# Mutating a minibinder against ribonuclease P protein

The target was the ribonuclease P protein component from Sphingomonadales.

Target sequence: MIRKRADFLAANRGKRFVTPNFVLLAHRRHSDHPIPADTIRRGITVTKKIGNAVARNRMKRRFRALLAHTLPSHGIVGVDHVMIGRKTNKEAGFATMQADLEKGLRYLAKKLG

Starting binder sequence: GEELEILEVLKMRAELVVFEKPNGEPIPALTYYVTARWNGEEYNAAVNAFQGEPDLDAYSDGDDDVEDLAIDYIEQ

Modelled complex:
């Protein structure tokens, strides 16, 4: 979990990827070290503009599942990953969102270098 | 009417930021960085206005309420 304000805001300054369902941000963590350098972390943001509390909690649960399934094999070591929910006319299927997440992680890994 | 929902904007700046889409195409956004006080605490938010898209999205060091209020501030 991302806990520091500076780490959370630095994710908005990192490299950026956008899909119809989410924005994906990634930034390399500062090496201050209460957290092991190889730790993969993630954050999820879903605003009230997405919908009511039921809809937002559903989106958060789906995003948590996507990240849990995908980060072990595609996550970037030493990097904080943030998913930002986007309003959509139709909820995409899990497989579609996972493919987009994998593309985003590959792109961000190349850009973080 | 009077609202008790208070977002006191302390600072704001905007930046043109280029995002990558899944098909590899770039898409620009005007990203607003907002520093504001809410419920006695200071927060920072980023609000993305993607070119050609009507809805905004946001990210903050607060919670969902801070992000929603930041979006409302930018949309006014």
């Amino acid at each position: 979990m991302i806990r520091k304000r500076a780490d959370f805001l630095a994710a908005n300054r990192g490299k950026r990827f956008v899909t119809p369902n989410f924005v994906l941000l990634a930034h390399r963590r500062h090496s201050d070290h209460p957290i092991p350098a190889d730790t993969i972390r993630r954050g999820i943001t879903v605003t009230k503009k997405i919908g009511n509390a039921v809809a937002r909690n559903r989106m958060k649960r789906r995003f948590r599942a996507l990240l849990a399934h995908t980060l072990p094999s595609h996550g970037i070591v030493g990097v904080d990953h943030v998913m930002i929910g986007r309003k959509t006319n139709k909820e995409a299927g899990f497989a579609t969102m996972q493919a987009d997440l994998e593309k985003g992680l590959r792109y961000l890994a190349k850009k973080l270098g | 009417g009077e609202e008790l929902e208070i977002l006191e904007v302390l600072k704001m700046r905007a930046e043109l930021v280029v995002f990558e889409k899944p098909n590899g195409e770039p898409i620009p956004a005007l990203t607003y960085y907002v520093t504001a006080r809410w419920n006695g605490e200071e927060y920072n938010a980023a609000v993305n206005a993607f070119q050609g898209e009507p809805d905004l999205d946001a990210y903050s060091d607060g919670d969902d309420d801070v992000e929603d209020l930041a979006i409302d501030y930018i949309e006014q």

All structures and outcomes below were computational predictions, and none was tested by experiment.

## 1. F19L+E20D

The first candidate put F19L+E20D into the starting binder, the initial baseline. On its first strand, Phe19 lay against target Arg16, Val18 and Val23, while Glu20 paired backbones with target Arg16 and Val18 and touched Phe17 and Tyr107.

With these mutations, binding would probably be compromised. The candidate could not be placed reliably on the target. Shorter side chains may have supported the strand pairing less well, but neither mutation was tested alone.

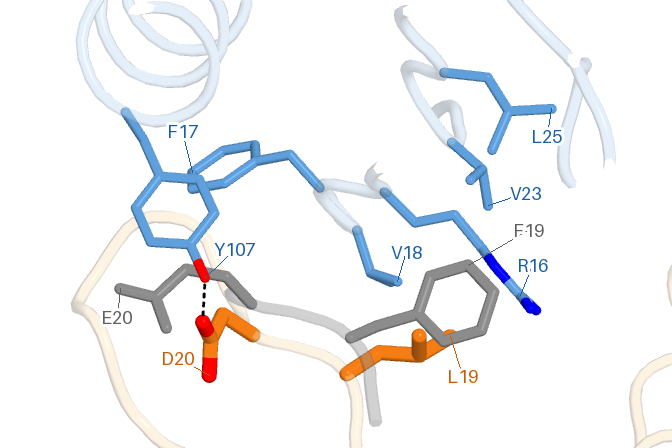
F19L+E20D near target Arg16, Phe17, Val18, Val23 and Tyr107, with old side chains gray, new ones orange and target residues blue. The close-ups each come from a single predicted structure, whose polar contacts are dashed; the description keeps to bonds found in a majority of the models.

## 2. E20M+D57Y

E20M+D57Y changed the binder's strand-pairing Glu20 and its fourth-strand Asp57, which touched target Ile84 and formed a salt bridge with Arg86.

Computed against the baseline, the outcome was positive for binding, and both mutations were kept. Met20 preserved the pairing and packing, while Tyr57 rested on target Val23, Gly85 and Arg86. Uncharged side chains plausibly suited these partly hydrophobic patches, though either mutation could have carried the gain.

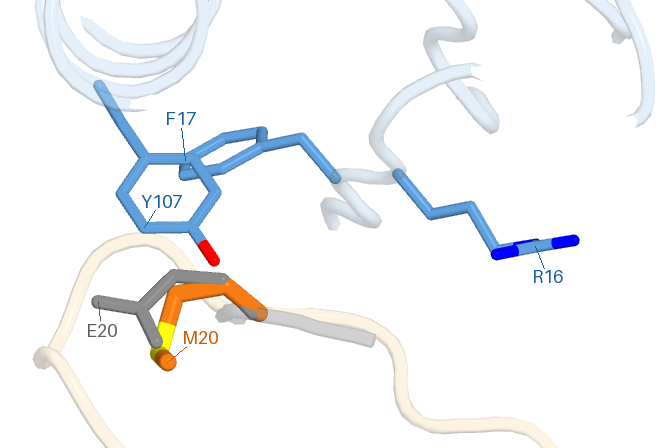
E20M beside target Arg16, Phe17 and Tyr107.

## 3. V17A+A58L

V17A+A58L shortened the binder's first-strand Val17, which lay against target Arg16, and enlarged its fourth-strand Ala58, which grazed target Thr45 and Ile84.

The pair was predicted to disfavor binding strongly and was dropped. No dependable binding geometry emerged, so lost packing at position 17 and crowding at 58 both remained possible causes.

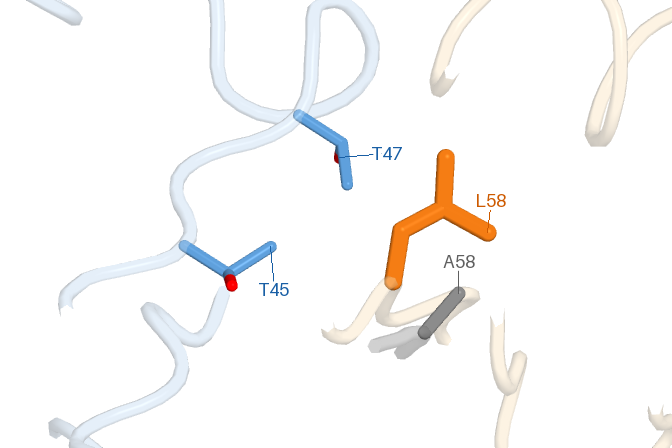
A58L with target Thr45 and Thr47.

## 4. F19N

F19N replaced the binder's first-strand ring that now contacted target Arg16, Phe17, Val18, Val23 and Leu25.

With this mutation, binding would probably be severely compromised, so Phe19 stayed. The modelled complex was too uncertain to assign contacts. A small polar amide presumably could not cover the largely hydrophobic face of the target's sheet as the ring had.

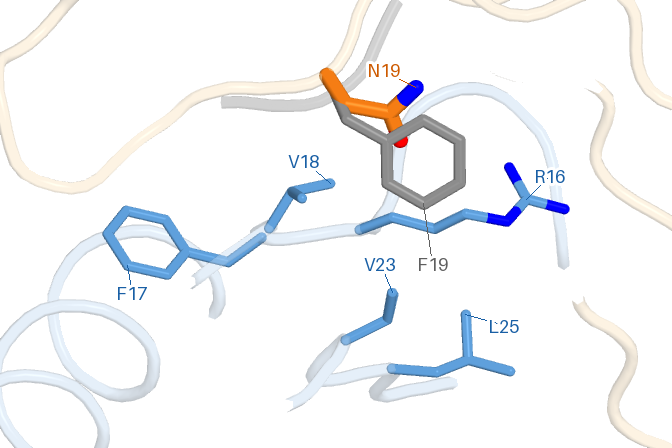
F19N among target Arg16, Phe17, Val18, Val23 and Leu25.

## 5. F50Y+G62A

F50Y+G62A altered the binder's third-strand Phe50, which sat on target Val18 and Val23, and its loop residue Gly62, which had no lasting target contact.

The computed outcome was strongly negative for binding, and the baseline stood. The binder found no well-defined placement. A hydroxyl may have been costly to bury against valines, or the loop may have needed glycine's flexibility.

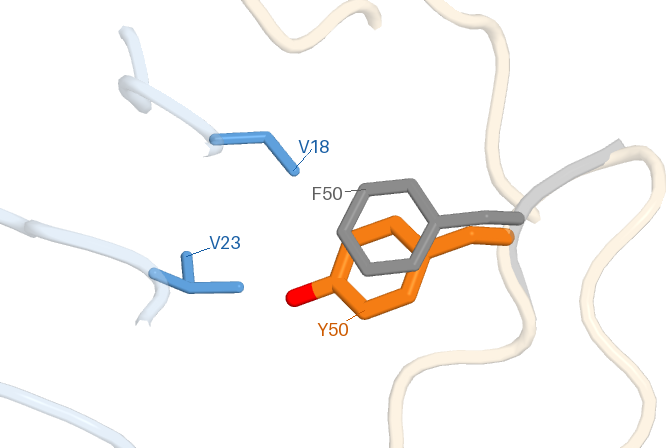
F50Y next to target Val18 and Val23.

## 6. K21N

K21N replaced a lysine on the binder's first strand that only brushed target Phe17 and Val18.

This mutation was predicted to favor binding and joined the baseline. Asn21 touched the same residues just as lightly. Binder Ile27 gained contact with target Val18, and binder Tyr33 lost its hydrogen bond to target Arg16. The contacts offered no clear explanation, although shedding a long, positive side chain near a basic target may have helped.

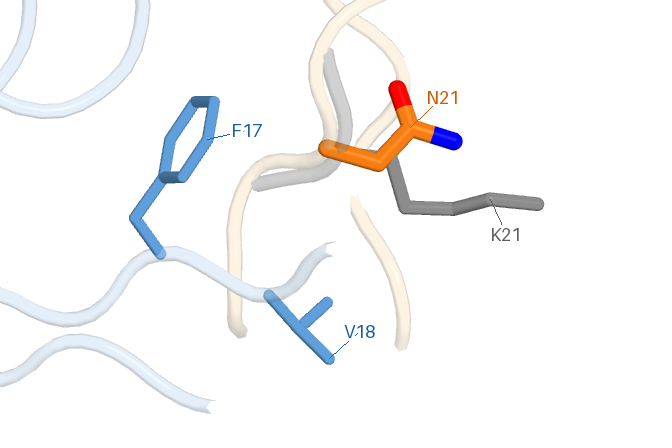
K21N alongside target Phe17 and Val18.

## 7. A36V

A36V enlarged Ala36 on the binder's second strand, a residue without consistent target contact.

Binding would probably be about the same with this mutation, and it was not kept. Val36 did not engage the target either, which likely explained the indifference.

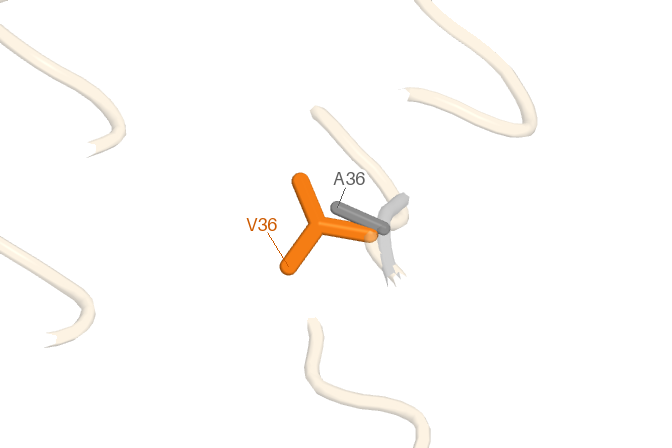
A36V, with no target residue near enough to draw.

## 8. F19Y+P22Q

F19Y+P22Q changed binder Phe19, on the target's sheet, and the nearby binder loop residue Pro22, which touched target Phe17, Thr19 and Asp100.

Computed against the baseline, the pair was negative for binding and was set aside. Tyr19 retained the ring's contacts, while Gln22 exchanged target Phe17 for Pro20. A hydroxyl on a hydrophobic patch or the altered loop packing could have been responsible.

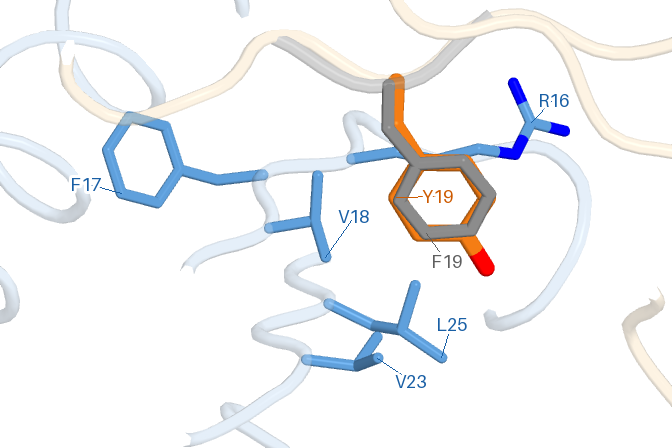
F19Y with target Arg16, Phe17, Val18, Val23 and Leu25.

## 9. Y33F+N48F

Y33F+N48F changed the binder's second-strand Tyr33, which leaned on target Asn12, and its third-strand Asn48, which had no persistent target partner.

The pair favored binding in the prediction and was carried forward. Phe33 still met target Asn12, Phe48 reached target Leu25, and binder Tyr57 gained a hydrogen bond to the backbone of target Lys87. Wider hydrophobic coverage was a plausible benefit, as was losing a hydroxyl that no longer bonded to the target.

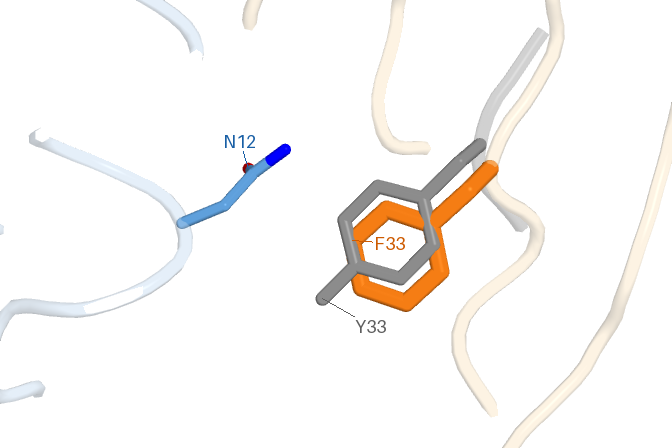
Y33F beside target Asn12.

## 10. P22T+A49R

P22T+A49R replaced binder Pro22, against target Phe17, Thr19 and Asp100, and the binder's third-strand Ala49, which made no regular target contact.

With both mutations, binding would probably be improved, and the candidate became the baseline. Thr22 kept proline's partners and added a backbone hydrogen bond to target Lys103, while Arg49 stayed off the interface. Binder Tyr59 also gained a hydrogen bond to target Asn12. A less constrained loop may have settled better, but a contribution from Arg49 could not be excluded.

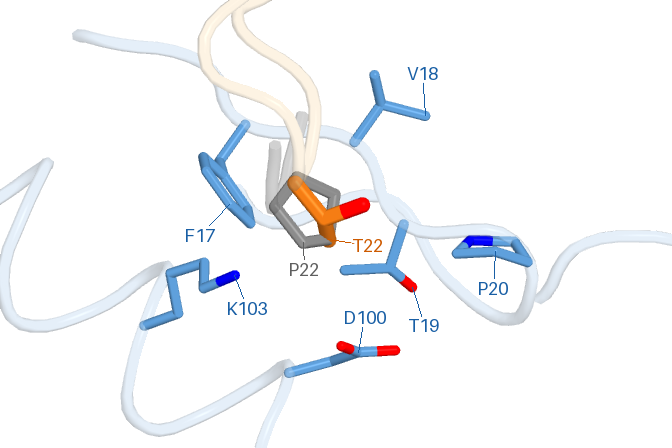
P22T near target Phe17, Thr19, Asp100 and Lys103.

## 11. Y57R+D68N

Y57R+D68N altered binder Tyr57, which lay along target Ile84, Gly85 and Arg86 and bonded to the Lys87 backbone. It also changed Asp68 in the binder's helix, which touched target Thr47 and hydrogen-bonded to the Lys48 backbone.

The computed outcome was strongly negative for binding, leaving the baseline unchanged. Arg57 bonded to the backbone of target Gly85 but sat close to the positive Arg86. Asn68 kept aspartate's contacts without its charge. Repulsion, lost ring packing and weaker attraction to the target's lysines may all have contributed.

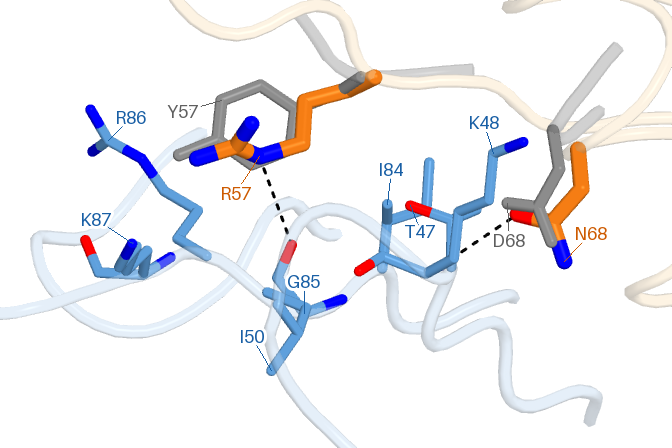
Y57R+D68N with target Thr47, Lys48, Ile84, Gly85, Arg86 and Lys87.

## 12. Y57Q

Y57Q changed only binder Tyr57, the ring spanning target Ile84 to Lys87.

This mutation was predicted to disfavor binding and was not adopted. Gln57 merely skimmed target Val23, Gly85 and Arg86, and binder Asp55 lost contact with target Lys87. Since glutamine brought no charge, the result suggested that tyrosine's packing and hydrogen bond were valuable in themselves.

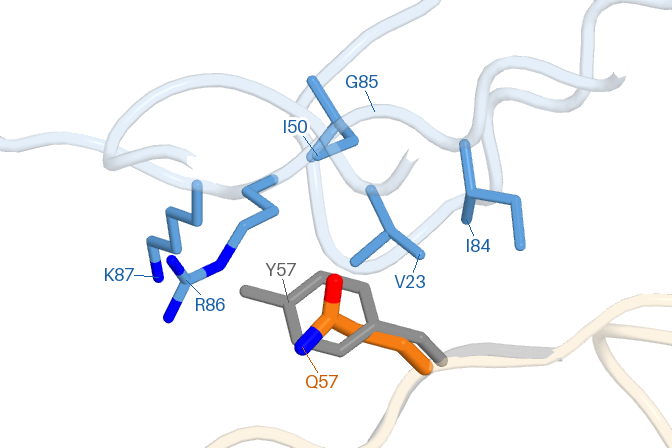
Y57Q near target Val23, Ile84, Gly85, Arg86 and Lys87.

## 13. E53N+A58Y

E53N+A58Y replaced the binder's loop residue Glu53, salt-bridged to target Arg86, and its Ala58, in faint contact with target Thr45 and Ile84.

With this pair, binding would probably be badly compromised, and both mutations were discarded. No trustworthy arrangement of the complex resulted. Removing the salt bridge may have hurt, and the earlier candidate containing A58L was also consistent with limited room at position 58.

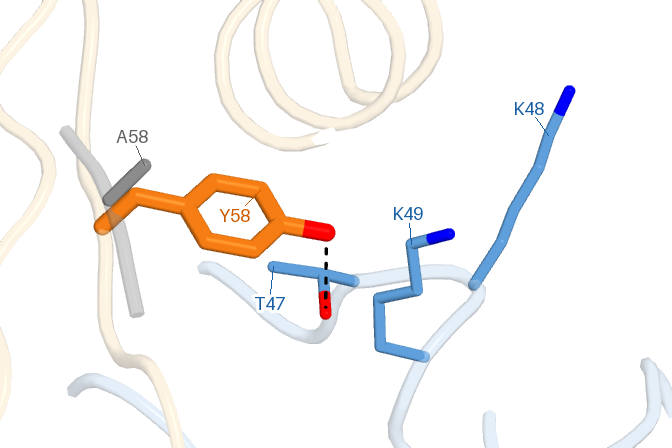
A58Y with target Thr47, Lys48 and Lys49.

## 14. N21M+E75Y

N21M+E75Y changed binder Asn21, lightly touching target Phe17 and Val18, and Glu75 in the binder's helix, salt-bridged to target Lys49.

Computed against the baseline, the outcome was negative for binding, and neither mutation was retained. Met21 settled against target Val18, but Tyr75 scarcely reached Lys49. The lost salt bridge may have outweighed the new packing, or position 21 may have preferred a shorter residue.

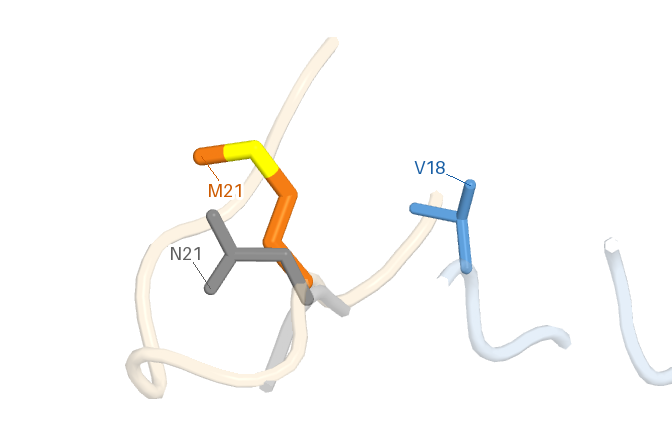
N21M beside target Val18.

## 15. N21W

N21W put a large ring in place of binder Asn21, at the fringe of target Phe17 and Val18.

The mutation strongly disfavored binding in the prediction, so Asn21 remained. Trp21 contacted target Val18, Thr19 and Pro20, but the binder shifted, separating its Thr22 from target Asp100 and its Phe50 from target Arg86. Accommodating the ring apparently disturbed the wider fit.

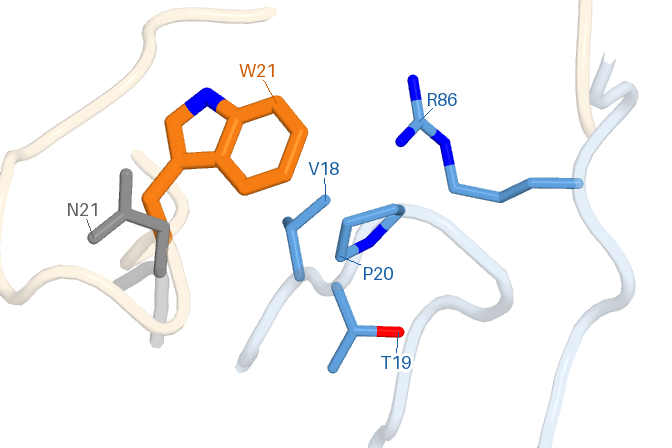
N21W among target Val18, Thr19, Pro20 and Arg86.

## 16. D55E

D55E lengthened the binder's loop residue Asp55, which rested against target Lys87.

Binding would probably be essentially untouched by this mutation, and the baseline was retained. Glu55 kept the same charge and contact, suggesting that the loop could absorb the extra length.

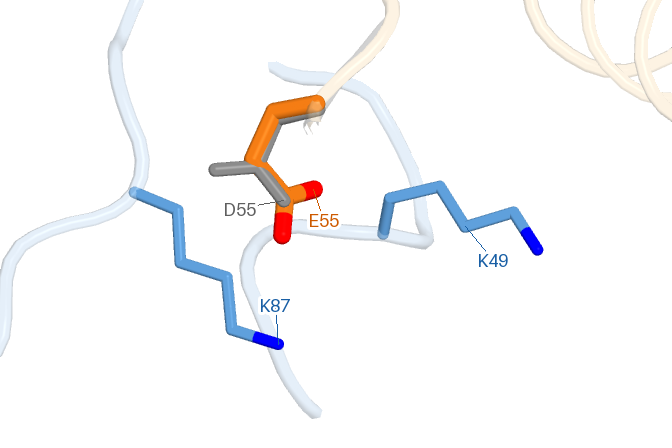
D55E with target Lys49 and Lys87.

## 17. I71M

I71M replaced Ile71 in the binder's helix, which sat against target Thr47 and Lys49.

The computed outcome was strongly negative for binding, and Ile71 stayed. Met71 held no stable target contact, the binder moved, and its Asp68 lost contact with target Thr47. The compact, branched isoleucine probably seated the helix in a way that flexible methionine could not.

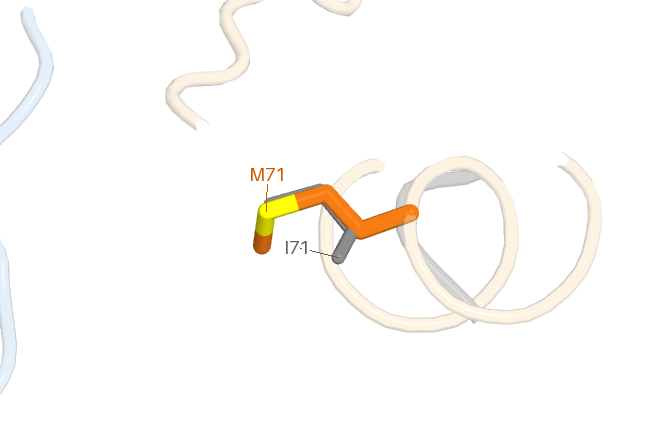
I71M, with the old binder overlaid on the new pose and no target residue close enough to draw.

## The final design and what the target favored

Candidate 10 was the best overall, carrying E20M+K21N+P22T+Y33F+N48F+A49R+D57Y. It was predicted to bind far better than the starting binder, with a confidently modelled interface.

Final binder sequence: GEELEILEVLKMRAELVVFMNTNGEPIPALTYFVTARWNGEEYNAAVFRFQGEPDLYAYSDGDDDVEDLAIDYIEQ

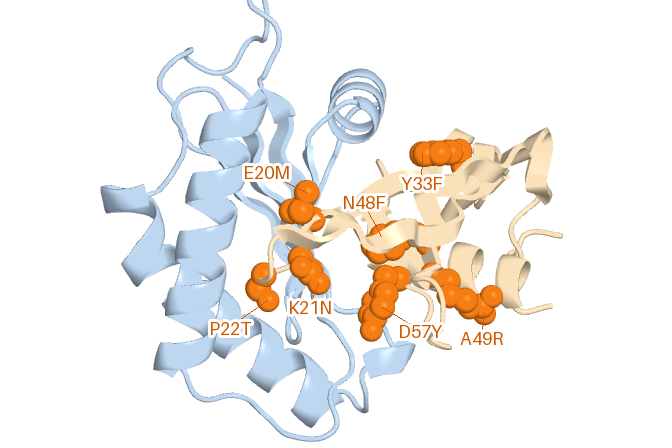
The final complex, with the target pale blue, the binder pale orange and side chains that differ from the start as orange spheres.

The predictions favored a binder that paired its backbone at position 20 with target Arg16 and Val18 and covered the target's sheet with aromatic rings: Phe19, Phe48, Phe50, Tyr57 and Tyr59. Single mutations supported phenylalanine at 19, tyrosine at 57 and a small, neutral asparagine at 21. Met20, Thr22, Phe33, Phe48 and Arg49 arrived in favorable pairs, so their individual worth remained uncertain.

Around this core, the preferred design matched binder Glu53, Asp64 and Glu75 with target Arg86, Lys60 and Lys49, respectively. Its helix set Asp68 and the branched Ile71 against the target stretch from Thr47 to Lys49.

The predictions argued against polar amides at binder positions 19 and 57, a bulky ring at 21 and methionine at 71. More tentatively, paired mutations cautioned against shortening residues 17 or 20, enlarging Ala58, adding hydroxyls at 19 or 50, placing positive charge near target Arg86, and removing the acids at 53, 68 or 75.